Q: The target is a DUF7529 family protein from Halomicrobium, possibly a single domain of it, with this sequence: MSDDSGSGPFETDGWERMMADVHAMAQDYRADGRLVVACHPDDVTVIVGGGDDESRRAGLDVLVPDDEYEAVRDVLDGRSIDRVDVYRAPGDERIYLLFAAECADGCAVLLPAYYDLADRNHLERAAAERGLAAYVRRLAANEAVEIDLADPSLLFPD

The starting minibinder is: MKWSPELPEDGGVRATVEPDPADPDTARVVVEADGDAAAVERVVRRAARALRGYRRVLLELRR

A: Every structure and every change in binding here is a computed prediction, unconfirmed by measurement.

Q: What happens with the binder mutations M1L and S4G? In the N-terminal loop, M1 lies against the target's G14, R17, M18, A89 and Y96, while S4 makes a backbone hydrogen bond with target R88.

A: Computed binding goes down sharply, and the candidate's placement is uncertain. Branched leucine may fit less well than flexible methionine, and glycine may loosen the loop. The starting design remains the reference, the one to beat.

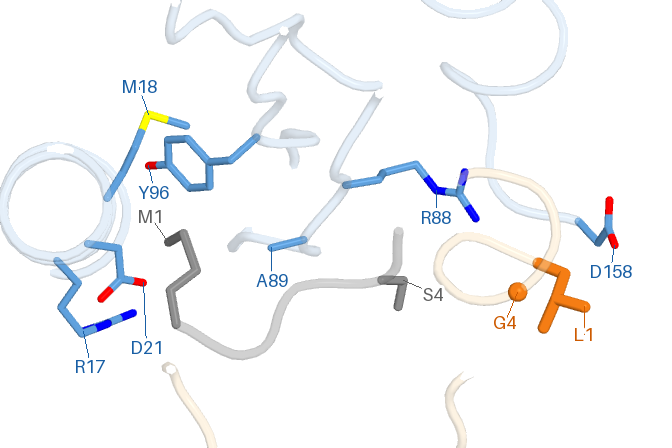
M1L and S4G overlaid on the reference pose near target M18, R88 and Y96, with old side chains gray, new ones orange and target residues blue. Here and below, any dashes link polar atoms that lie close in one sampled model; only those that persist from model to model count as bonds in the text.

Q: How about K2W with R52Y? Binder K2 only grazes target residues R88 to P90. R52, in a loop, rests on the target helix at A24 and M25, hydrogen-bonds to the A24 backbone and forms a salt bridge with D28.

A: That brings a large predicted loss, with no reliable binding geometry. Tyrosine lacks the charge to pair with D28, though the bulky tryptophan could also interfere.

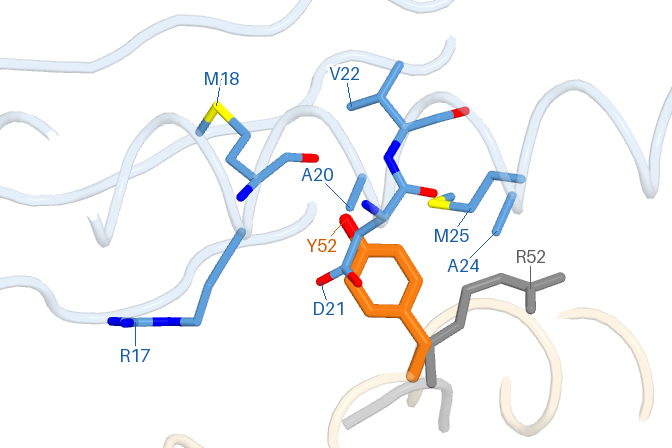
R52Y overlaid on the reference pose, beside target D21, A24 and M25.

Q: And R45Q with R52N? R45, in the binder's first helix, has no lasting contact with the target, whereas R52 pairs with target D28.

A: Predicted affinity falls, and the pose is doubtful. Short, neutral asparagine cannot replace the salt bridge, which makes R52N the likelier cause.

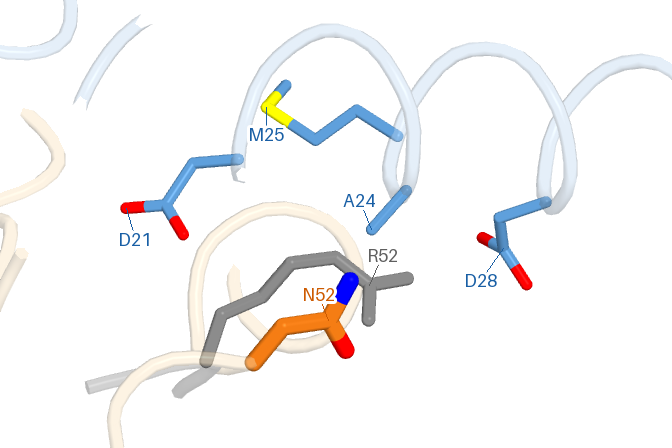
R52N with target A24, M25 and D28.

Q: Next, M1L joins R46Q. M1 sits between a target helix and sheet. R46, in the binder helix, has a backbone hydrogen bond to target Y87 and lies near the similarly charged R83.

A: Predicted binding is much weaker, and no clear arrangement emerges. Any relief from repulsion with R83 appears insufficient, but M1L may be masking it.

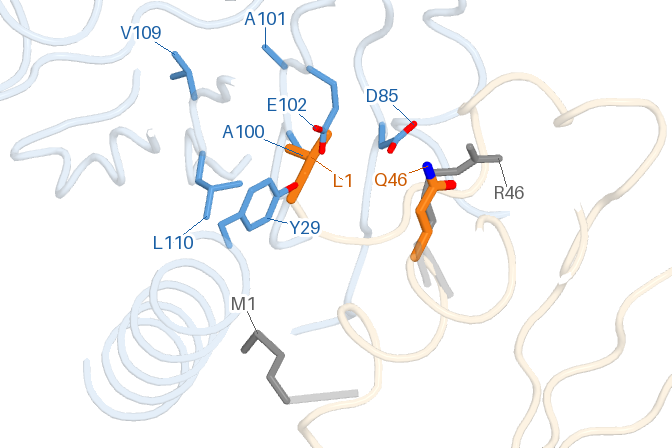
M1L and R46Q overlaid on the reference pose, with target Y29, D85 and E102.

Q: What about W3Y and S4Y? Binder W3 nestles among the target's M18, Y87 to A89 and Y96 to L98, and hydrogen-bonds to D21. S4 holds R88 through the backbone.

A: The pair is predicted to weaken binding greatly, leaving the complex poorly defined. Tyrosine is smaller than tryptophan and places its hydrogen-bond donor differently, so it may neither fill the pocket nor suit D21. The effect of S4Y cannot be separated out.

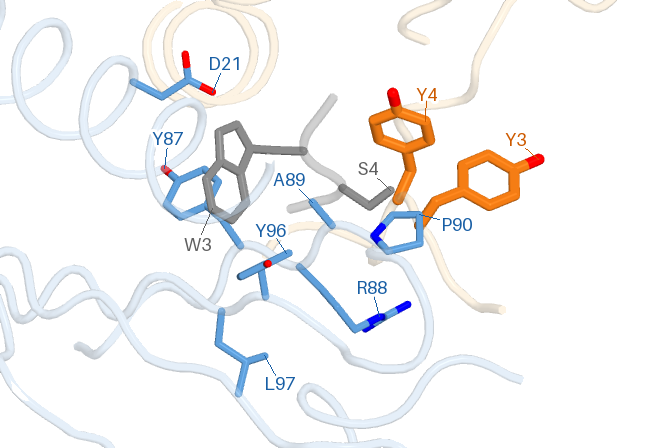
W3Y and S4Y overlaid on the reference pose, near target D21, Y87 and R88.

Q: How do M1Q and E6D fare? M1 covers target M18 and Y96. E6, in the same binder loop, touches L154 and shares a backbone hydrogen bond with V86.

A: They give a steep predicted loss and no dependable pose. Glutamine is about as long as methionine but polar, perhaps a poor match for this partly hydrophobic patch. Aspartate also has less reach toward L154.

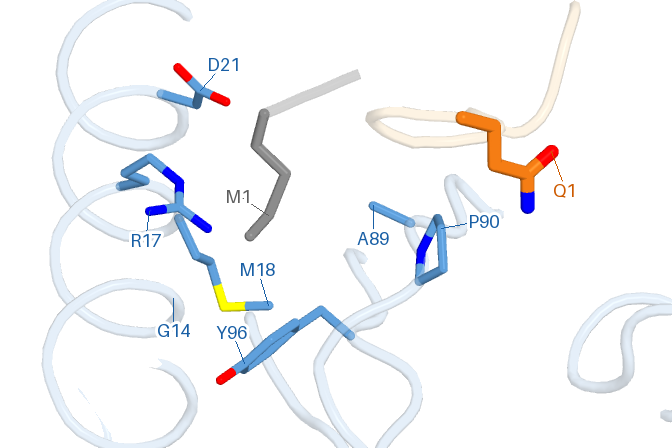
M1Q overlaid on the reference pose, among target R17, M18 and Y96.

Q: Suppose W3F comes with R45K. W3 fills the target pocket by D21, and R45 makes no stable contact.

A: Computed binding drops a long way, and the binder's position is unresolved. R45K keeps its charge and has little to lose, so suspicion falls on phenylalanine, which is smaller than tryptophan and cannot donate a hydrogen bond to D21.

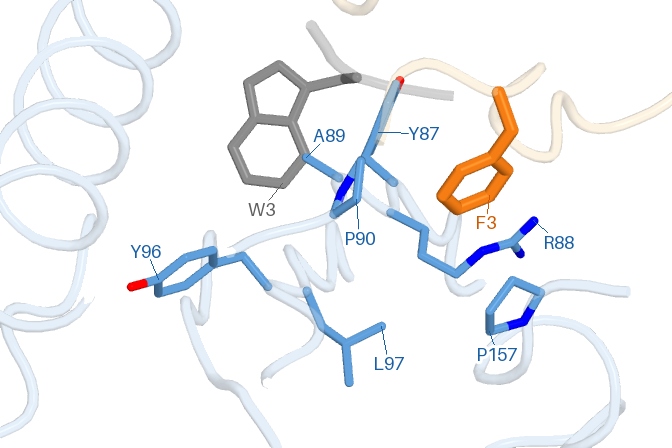
W3F overlaid on the reference pose, near target Y87, Y96 and L97.

Q: And if W3F is paired with R46K, changing both the pocket residue and the arginine beside target Y87 and R83?

A: Predicted affinity again falls steeply, without a trustworthy structure. Two different conservative partners give the same result, which supports the inference that the pocket needs tryptophan.

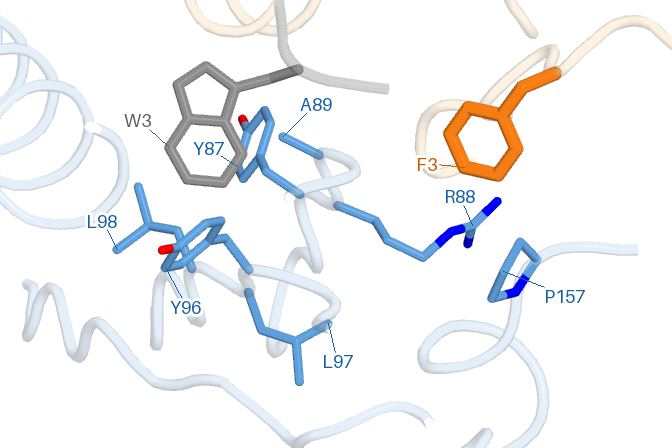
W3F overlaid on the reference pose, near target R88, A89 and L98.

Q: What do M1A and E9L do? M1 contacts target R17, M18 and Y96, while E9, in the binder's first strand, has no consistent partner.

A: Predicted binding is far weaker, with the docking in doubt. Alanine removes most of methionine's contact surface, a likelier explanation than the change at position 9.

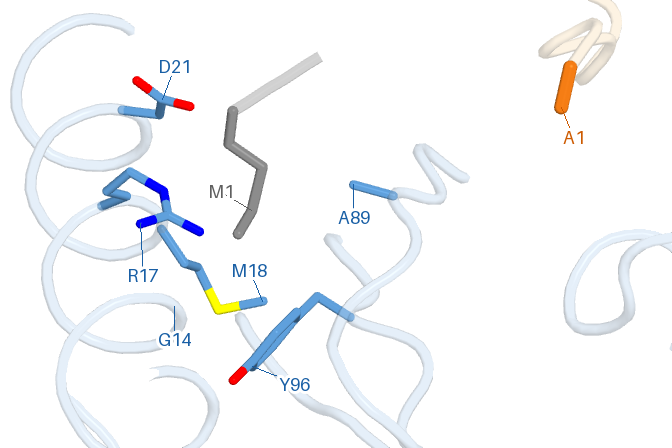
M1A overlaid on the reference pose, beside target R17, M18 and Y96.

Q: Consider R46I and A50R in the binder helix. R46 hydrogen-bonds to target Y87 near R83, and A50 lies against Y87.

A: This is a predicted loss, and the geometry is uncertain. Arginine may be too large for the space alanine occupies, and beta-branched isoleucine is less favorable in a helix.

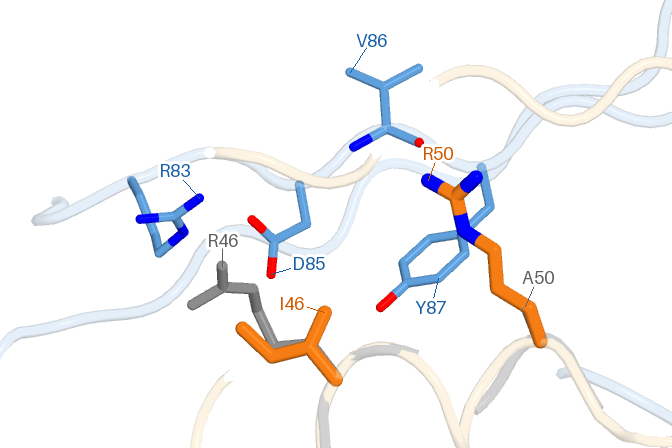
R46I and A50R overlaid on the reference pose, with target R83, D85 and Y87.

Q: What about K2A with R49E? K2 hardly reaches the target. R49, in the binder helix, leans on target M25, Y29 and Y87, close to the positive R34.

A: Computed binding goes down heavily, and no convincing pose remains. Glutamate might complement R34, but it is shorter than arginine and may be repelled by the target's nearby E102. K2A could contribute too.

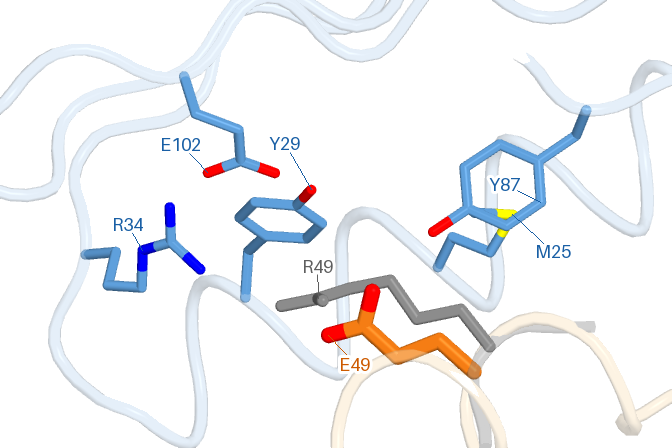
R49E overlaid on the reference pose, among target Y29, R34, Y87 and E102.

Q: How about R46Q and R52E? R46 neighbors target R83 and Y87, and R52 forms the salt bridge to D28.

A: Together they are predicted to weaken binding severely, with the placement unclear. Glutamate would put a negative charge near D28, plausibly turning attraction into repulsion.

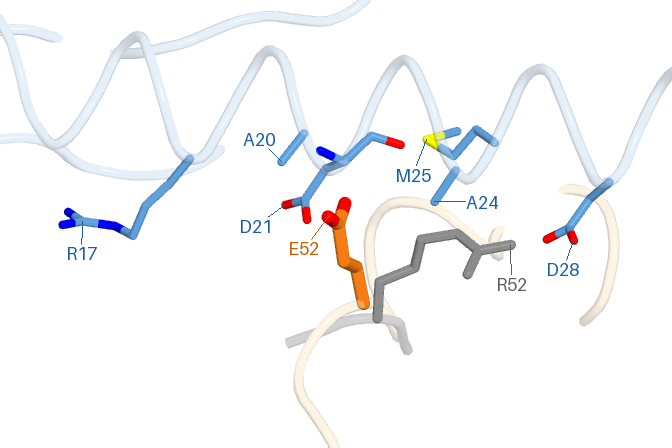
R52E overlaid on the reference pose, near target D21, A24 and D28.

Q: And E9S with R52Y? E9 has no regular target contact, while R52 engages A24, M25 and D28.

A: Predicted affinity falls markedly, and the structure is again unreliable. R52Y has now accompanied a loss with two different partners, suggesting that an aromatic ring cannot stand in for arginine here. The reference is still the starting design.

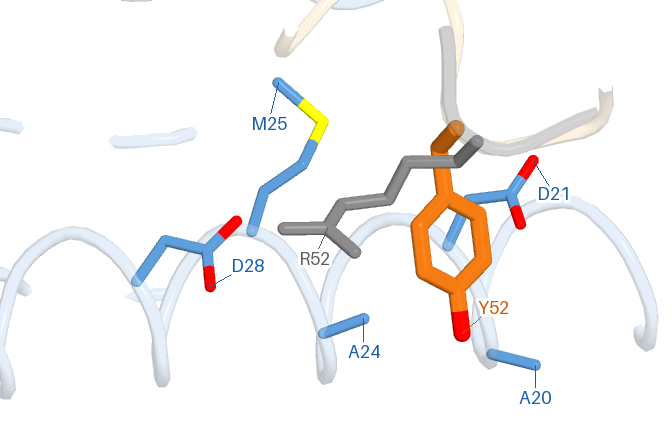
R52Y overlaid on the reference pose, with target A24, M25 and D28.

Q: What happens with S4E and P5A? In the binder loop, S4 has its backbone bond to target R88, and P5 rests on Y87.

A: Computed binding goes up substantially, and this candidate becomes the reference. E4 keeps the backbone bond, adds a salt bridge to R88 and touches P90, while A5 still meets Y87. Elsewhere, binder L7 gains contact with Y87, and D10 and R46 with R83, D10 through a salt bridge. E6 loses its bond to V86, and R52 its contact with M25. The new charge pairs probably help, and removing proline may let the loop adjust, but neither mutation can be credited alone.

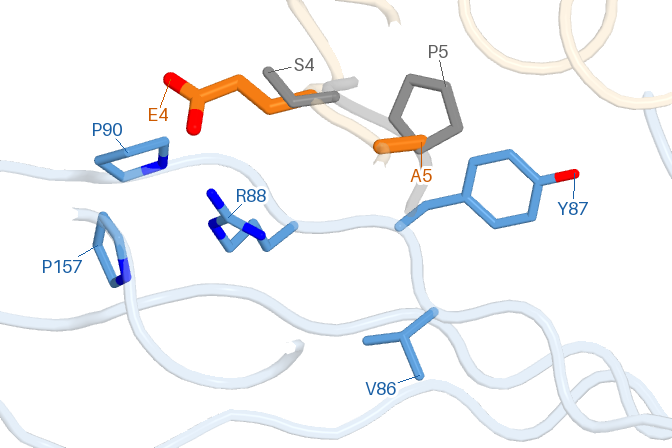
S4E and P5A with target Y87, R88 and P90.

Q: From that reference, what about W3Y and L7G? W3 occupies the pocket and bonds to target D21. L7, in the binder loop, lies on D85 and Y87.

A: The predicted loss is large, and the pose becomes doubtful. Tyrosine may again underfill the pocket, while glycine removes leucine's contact surface and makes the loop more flexible.

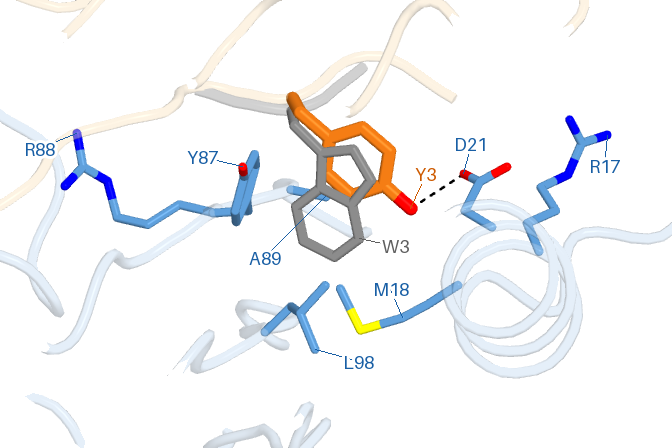
W3Y with target M18, D21, Y87 and L98.

Q: How do E4F and E6V fare? Binder E4 pairs with target R88 and touches P90. E6 contacts L154, near the similarly charged D158.

A: Predicted binding is much weaker. F4 keeps the backbone bond and lies against R88, but the salt bridge and P90 contact vanish. V6 still reaches L154. Binder M1, W3 and L7 lose contact with G14, L97 and Y87, respectively. The lost charge pair plausibly outweighs any relief near D158.

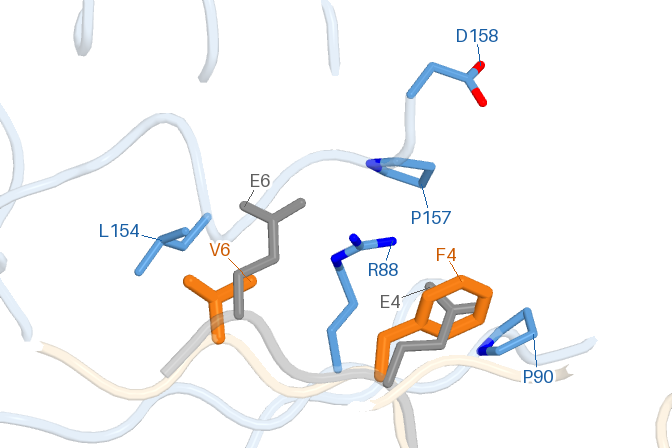
E4F and E6V with target R88, P90, L154 and D158.

Q: What of M1L with A5W? M1 sits against target M18, D21 and Y96, and A5 against Y87.

A: Computed binding falls sharply, with no well-defined complex. Tryptophan may crowd Y87, although every candidate carrying M1L has shown a large predicted loss. The reference keeps M1 and A5.

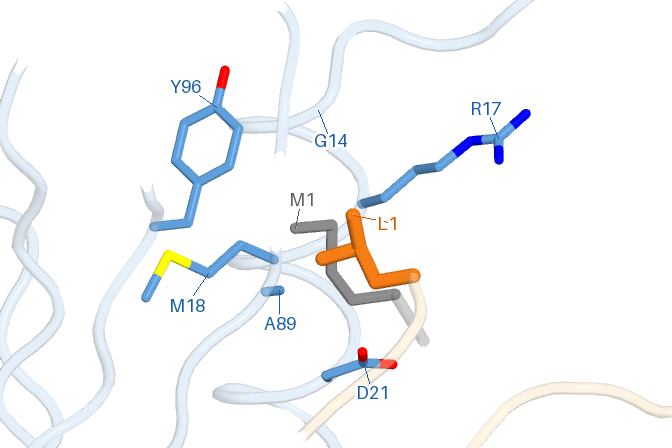
M1L with target R17, M18, D21 and Y96.

Q: And E6P with P8L? E6 touches target L154 near D158, while P8, in the binder's first strand, just brushes D85.

A: Predicted affinity rises, making this the new reference. P6 contacts both R88 and L154, and L8 settles against D85. Binder L7 shifts from D85 and Y87 to L154, and M1 leaves G14. Proline may steady the loop while removing a charge near D158, and leucine offers more surface. Their separate contributions are unknown.

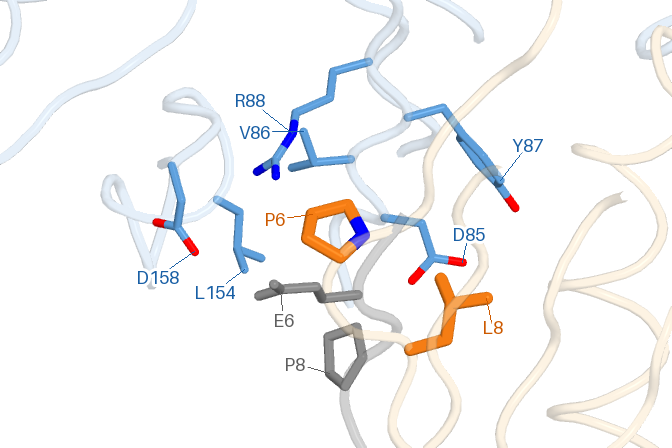
E6P and P8L with target D85, R88, L154 and D158.

Q: Which design comes out best overall?

A: The one carrying S4E, P5A, E6P and P8L. Its predicted binding is far stronger than the starting design's, and its interface is modelled with confidence: MKWEAPLLEDGGVRATVEPDPADPDTARVVVEADGDAAAVERVVRRAARALRGYRRVLLELRR

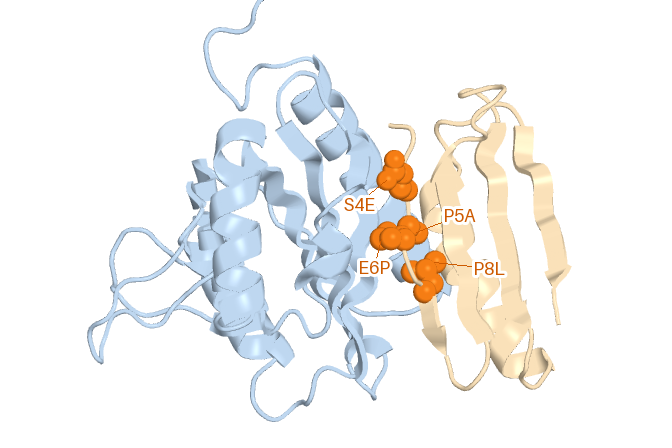
The whole final complex, with the target pale blue, the binder pale orange and side chains that differ from the start as orange spheres.

Q: What does this target want from a binder?

A: The predictions favor an N-terminal loop that runs along the target strand around Y87 and R88. Methionine at position 1 covers A89 and Y96, and tryptophan at 3 fills the neighboring pocket while bonding to D21. Glutamate at 4 pairs with R88, a small residue at 5 lies on Y87, and nonpolar P6, L7 and L8 spread over L154 and D85. Aspartate at 10 pairs with R83.

Further along, the predictions favor a small residue at 50 against Y87 and long, positive side chains facing the target's acids. In the final model, binder R46 pairs with D85, R49 with E102 and R52 with D28. R46 and R49 thus find partners despite lying near positive target residues.

Because mutations always came in pairs, individual preferences are inferences. The predictions argue against replacing M1, shrinking W3, putting glycine in the loop, adding bulk at 5 or 50, and removing or reversing the charges that pair with the target.